Nanobody substitutions against an iron-only hydrogenase system regulator

The target is the iron-only hydrogenase system regulator from Bacteroidota: MDQLVILGLMVKEKEKHAARLQRIFTKYGCSIKTRLGLNELDIPEAGEAGLIILELMGDIEECGRLENELHSIDGITVRKMTF

The starting nanobody, numbered sequentially along its chain, is: QVQLQESGGGLVQPGGSLRLSCAASGSIASAYLLGWYRQPPGKQREWVATISSSGSPKYADSVKGRFAISRDNAKNTVYLQMNDLKPEDTAVYYCNANLEDDNSWGQGTQVTVSS

All structures and outcomes here are computed rather than measured, and real binding may differ.

Round 1 makes the substitution Glu100→Gln in CDR3 of the starting binder, which has no reliable pose to read contacts from. Predicted affinity stays about the same, and the start remains the running best. Removing this charge is not enough to settle a pose.

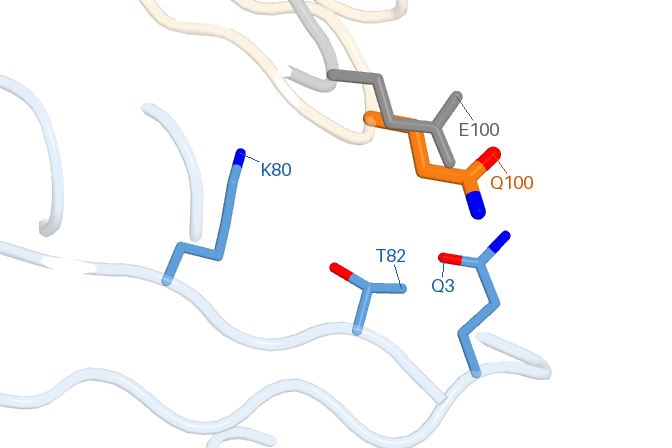
Glu100→Gln, with the old side chain in gray, the new one in orange, and target Gln3, Lys80 and Thr82 in blue. Here and below, any dashes link polar atoms that lie close in one sampled model; the text goes by what most predictions agree on, which may be fewer bonds.

Round 2 tries Tyr32→Ile/Lys58→Glu, in CDR1 and CDR2, where the original contacts are likewise unknown. The pair is predicted to bind better and is carried forward. A pose now emerges: Ile32 rests against the target helix at Ile60 and Glu61, and Glu58 forms a salt bridge with target Arg65. Compact hydrophobic packing and a charge reversal opposite arginine could both help, but their effects are not separated.

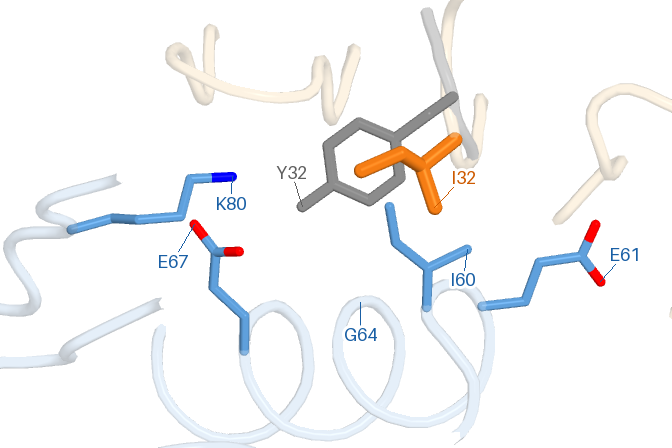
Tyr32→Ile with target Ile60, Glu61, Gly64, Glu67 and Lys80.

Round 3 introduces Ser52→Ala/Glu100→Ile/Asp102→Gly. Ser52 in CDR2 grazes target Glu61, and Asp102 in CDR3 grazes target Lys80. Glu100 packs against and hydrogen-bonds to target Gln3, and makes backbone hydrogen bonds to the target strand at Lys80 and Thr82. Predicted affinity increases, and all three substitutions are kept. Ile100 lies against target Ile60 and retains the backbone bond to Lys80, while Ala52 and Gly102 make only light contact. Binder Ser54 gains a backbone bond to target Glu61, and binder Asn103 stops packing against target His71. The pairing of isoleucines is a plausible contributor, though no substitution can be credited alone.

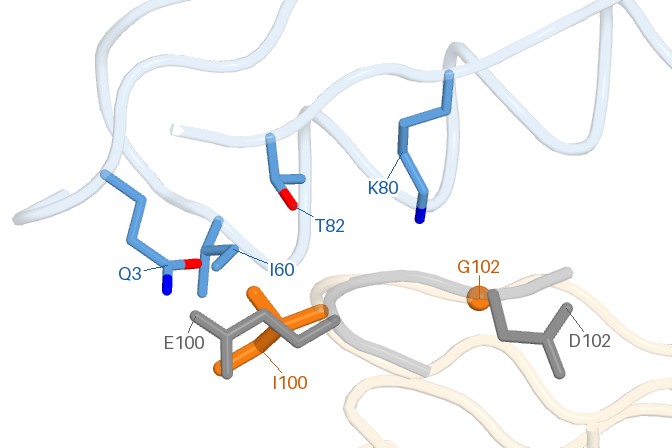
Glu100→Ile/Asp102→Gly with target Gln3, Ile60, Lys80 and Thr82.

Round 4 tests Leu33→Arg/Asp101→Leu/Asn103→Lys. Leu33 in CDR1 covers target Gly64 and Arg65. In CDR3, Asp101 brushes target Lys80 and Thr82, and Asn103 hydrogen-bonds to target Glu67 and Asn68. The combination is predicted to be severely damaging and is dropped. No dependable pose remains, perhaps because Arg33 brings bulk and positive charge toward target Arg65, or because lysine cannot reproduce the asparagine's bonds.

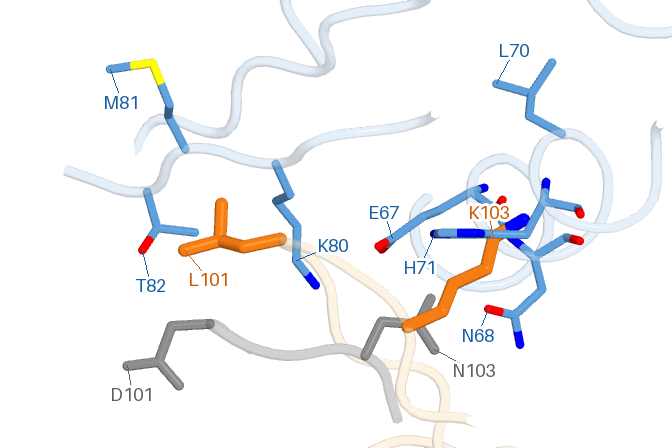
Asp101→Leu/Asn103→Lys overlaid on the earlier pose, with target Glu67, Asn68, His71, Lys80 and Thr82.

Round 5 makes Leu33→Asp alone, at the same contact with target Gly64 and Arg65. Predicted affinity decreases sharply, so leucine stays. The variant cannot be placed reliably on the target. Glycine leaves an open patch on a helix, and covering it with a carboxylate probably costs hydration while giving up leucine's packing.

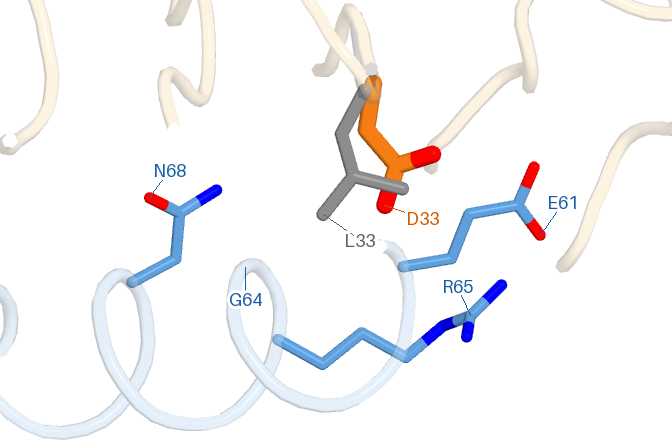
Leu33→Asp overlaid on the earlier pose, with target Glu61, Gly64, Arg65 and Asn68.

Round 6 tries Leu99→Phe at a CDR3 residue that makes a backbone hydrogen bond to target Lys80. This design is predicted to bind far better and becomes the running best. Phe99 keeps that bond and adds no contact itself. Elsewhere, binder Asn103 gains a hydrogen bond to target His71 and framework Trp105 settles against target Asn68, while binder Asn98 loses bonds to target Gly64 and Lys80. The ring may help shape the loop, but its own contacts do not explain the gain.

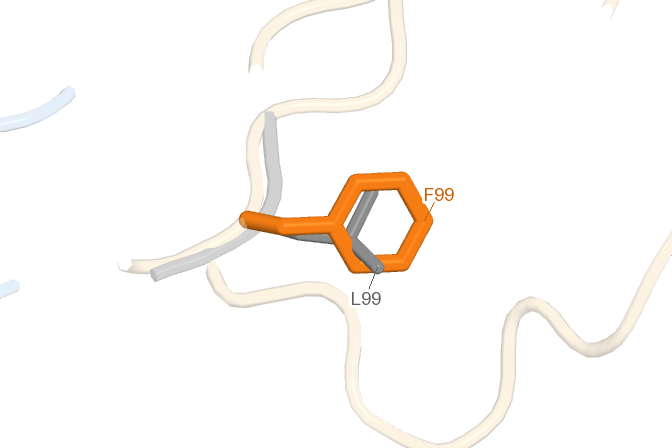
Leu99→Phe, with no target residue near enough to draw.

Round 7 makes Ile100→Leu, where isoleucine meets target Ile60 and has backbone bonds to Lys80 and Thr82. The substitution is predicted to be tolerated, with no clear gain, and Ile100 stays. Leucine preserves those contacts and adds packing against target Gln3 and Thr82, and binder Asn98 regains its bond to target Lys80. Either aliphatic shape seems to fit.

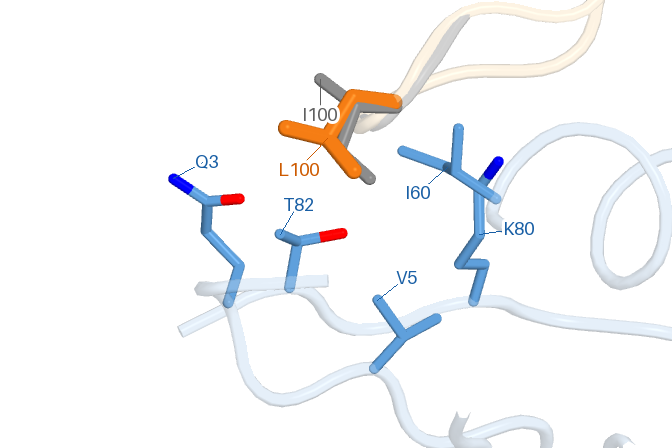
Ile100→Leu with target Gln3, Val5, Ile60, Lys80 and Thr82.

Round 8 tests Leu33→Phe, replacing the leucine over target Gly64 and Arg65. The variant is predicted to bind far worse and is set aside. The ring still covers both residues and reaches target Asn68, and CDR3 gains packing against target Gln3, Val5 and Thr82. However, binder Ala52 and Ser53 lose their contacts with target Glu61, which suggests that the added bulk shifts how the binder sits.

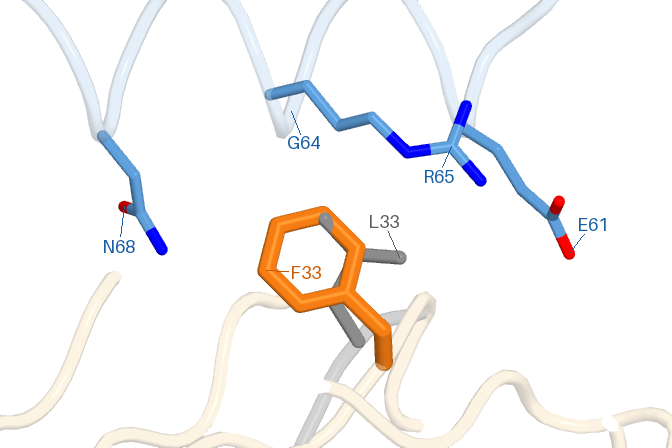
Leu33→Phe with target Glu61, Gly64, Arg65 and Asn68.

Round 9 combines Ala52→Gln/Asn103→Asp. Ala52 sits against target Glu61, and Asn103 hydrogen-bonds to target Glu67, Asn68 and His71. Predicted affinity decreases steeply, and neither substitution is kept. With no trustworthy pose, the cause is uncertain: aspartate loses the amide donor and may repel target Glu67, while glutamine may be too large for alanine's space.

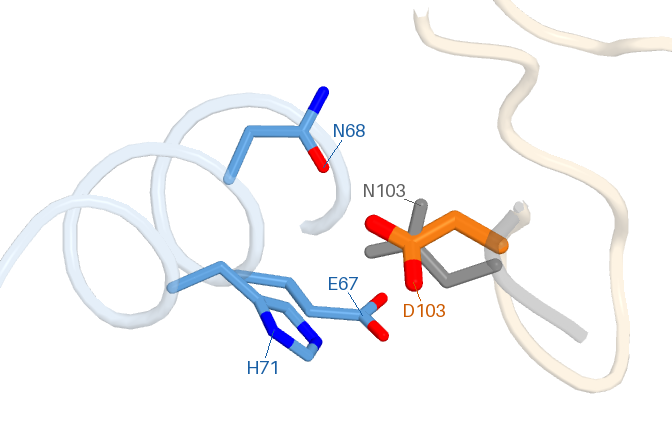
Asn103→Asp overlaid on the earlier pose, with target Glu67, Asn68 and His71.

Round 10 introduces Ser53→Tyr/Glu58→Tyr/Gly102→Leu. Ser53 in CDR2 hydrogen-bonds to target Glu61, Glu58 pairs with target Arg65, and Gly102 has a backbone bond to target Lys80. The set is predicted to be highly damaging, leaving the running best unchanged. Tyr53 and Leu102 only skim their partners, and Tyr58 has no stable contact. Binder Ala52 also loses its packing and Ile100 its bond to target Thr82, although Asn98 gains a bond to target Lys80. The combined loss of polar contacts probably accounts for the decline.

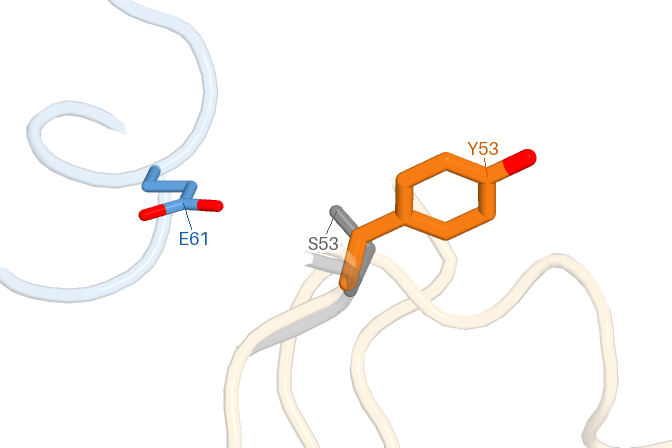
Ser53→Tyr with target Glu61.

Round 11 tries Leu33→Val/Ser53→Glu/Ser54→Phe. Leu33 lies on target Gly64 and Arg65, and both serines hydrogen-bond to target Glu61, Ser54 by a backbone bond. This design is predicted to bind much worse and is discarded. It has no well-defined pose. Glu53 may repel target Glu61, valine may fall short of the helix, and phenylalanine may crowd CDR2.

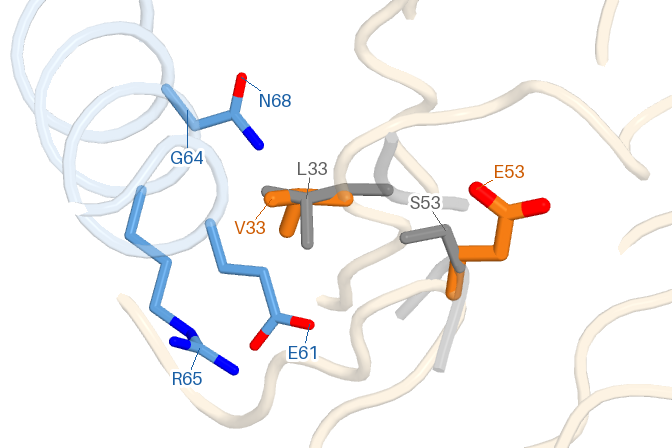
Leu33→Val/Ser53→Glu with target Glu61, Gly64, Arg65 and Asn68.

Round 12 makes Pro57→Leu at a CDR2 position with no persistent target contact. The substitution is predicted to be advantageous and joins the running best. Leu57 makes no lasting contact either, but binder Ser53 gains a backbone hydrogen bond to target Glu61. Removing proline's constraint may let the loop fit the helix more closely.

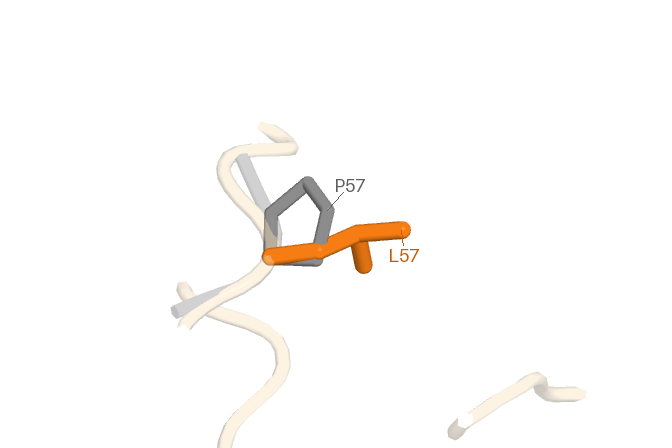
Pro57→Leu, with no target residue near enough to draw.

Round 13 tests Gly102→Leu alone, at the glycine with a backbone bond to target Lys80. Predicted affinity decreases, and glycine is retained. Leu102 only brushes Lys80, and the bonds from binder Ile100 to target Thr82 and from binder Asn103 to target His71 disappear. Glycine probably allows a loop conformation that larger residues disfavor.

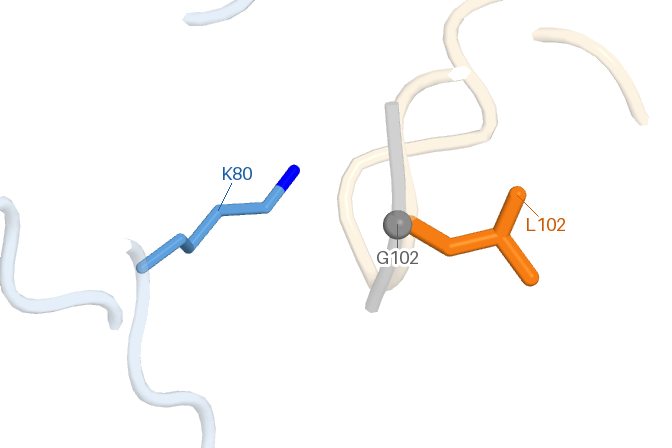
Gly102→Leu with target Lys80.

Round 14 applies Leu33→Tyr to the leucine facing target Gly64 and Arg65. The result is predicted to bind far worse and is not kept. Tyrosine still meets both residues, but binder Trp105 loses its packing against target Asn68. That small change hardly explains so large a drop, though the substitutions tried here together suggest a site suited to leucine's size and nonpolar character.

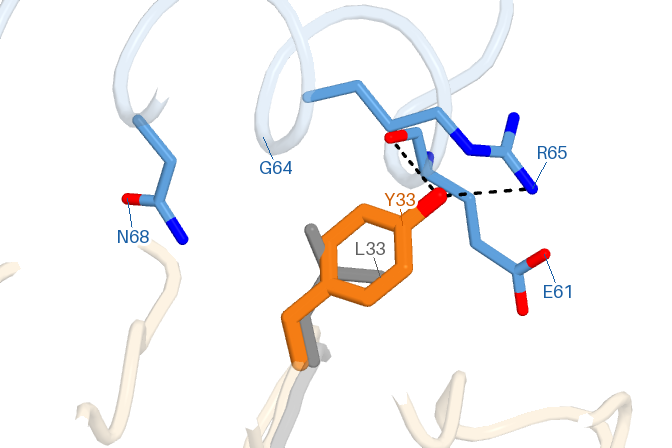
Leu33→Tyr with target Glu61, Gly64, Arg65 and Asn68.

Round 15 combines Asn96→Pro/Asn98→Trp in CDR3. Both asparagines hydrogen-bond to target Asn68, and Asn98 also bonds to target Glu67. The pair is predicted to be strongly damaging, so the asparagines stay. No convincing pose is found. Both amides are gone, and proline may distort the backbone while tryptophan crowds the helix.

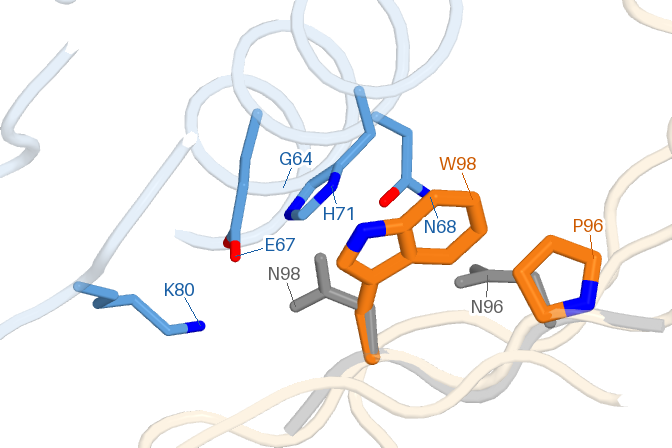
Asn96→Pro/Asn98→Trp overlaid on the earlier pose, with target Gly64, Glu67, Asn68, His71 and Lys80.

Round 16 introduces Ser54→Ala/Asn96→Glu/Asp101→Gly. Ser54 has side-chain and backbone bonds to target Glu61, Asn96 bonds to target Asn68, and Asp101 lightly touches target Lys80 and Thr82. Predicted affinity decreases greatly, and the running best stands. The pose is again unresolved. Losing the serine hydroxyl or placing a longer, charged side chain at position 96 could be responsible.

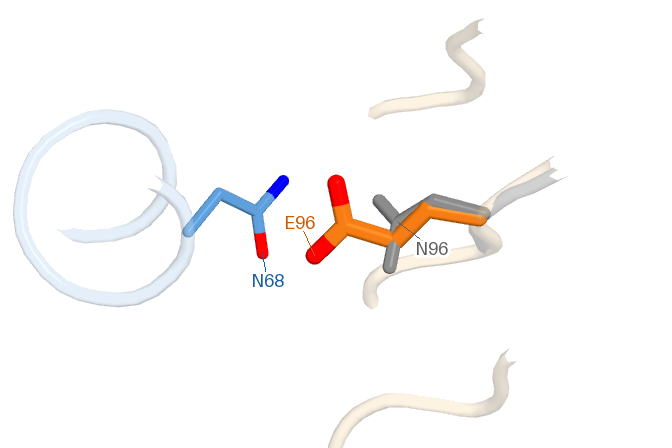
Asn96→Glu overlaid on the earlier pose, with target Asn68.

The best design overall comes from round 12 and carries Tyr32→Ile/Ser52→Ala/Pro57→Leu/Lys58→Glu/Leu99→Phe/Glu100→Ile/Asp102→Gly. It has a confidently modelled interface and is predicted to bind far better than the start. Its sequence is: QVQLQESGGGLVQPGGSLRLSCAASGSIASAILLGWYRQPPGKQREWVATIASSGSLEYADSVKGRFAISRDNAKNTVYLQMNDLKPEDTAVYYCNANFIDGNSWGQGTQVTVSS

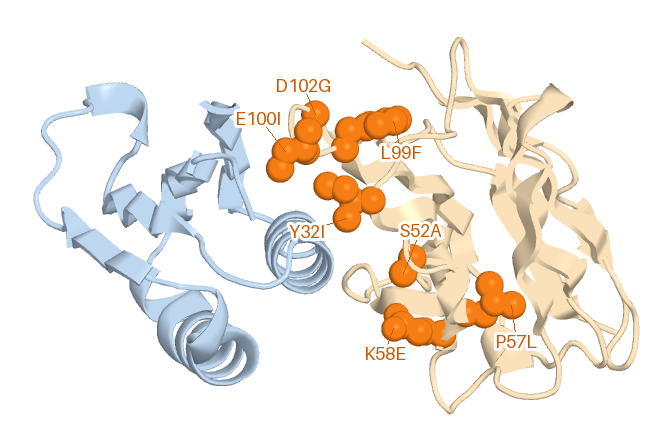
The final complex, with the target in pale blue, the binder in pale orange, and side chains that differ from the start as orange spheres.

The predictions favor a binder that covers the target helix from Ile60 to Ser72 with aliphatic and small polar side chains. Binder Ile32 and either Ile or Leu at 100 pack against target Ile60, and Leu33 fits over target Gly64 and Arg65. Small Ala52 and the hydrogen-bonding Ser53 and Ser54 surround target Glu61, while acidic Glu58 pairs with target Arg65. The amides of binder Asn96, Asn98 and Asn103 together engage target Glu67, Asn68 and His71. Framework Tyr37, Gln44, Arg45 and Trp105 also make contact but are never varied.

Along the target strand, the predictions favor CDR3 backbone bonds to Lys80 and Thr82, with glycine at binder position 102. Binder Phe99 and Leu57 each improve predicted affinity, probably through loop shape. The clearest things to avoid are aspartate or an aromatic ring at 33 and leucine at 102. Bulky or charged replacements for Ala52, Ser53, Ser54 and the CDR3 asparagines also look unfavorable, as does giving up the Glu58 salt bridge, although that evidence comes only from combined substitutions.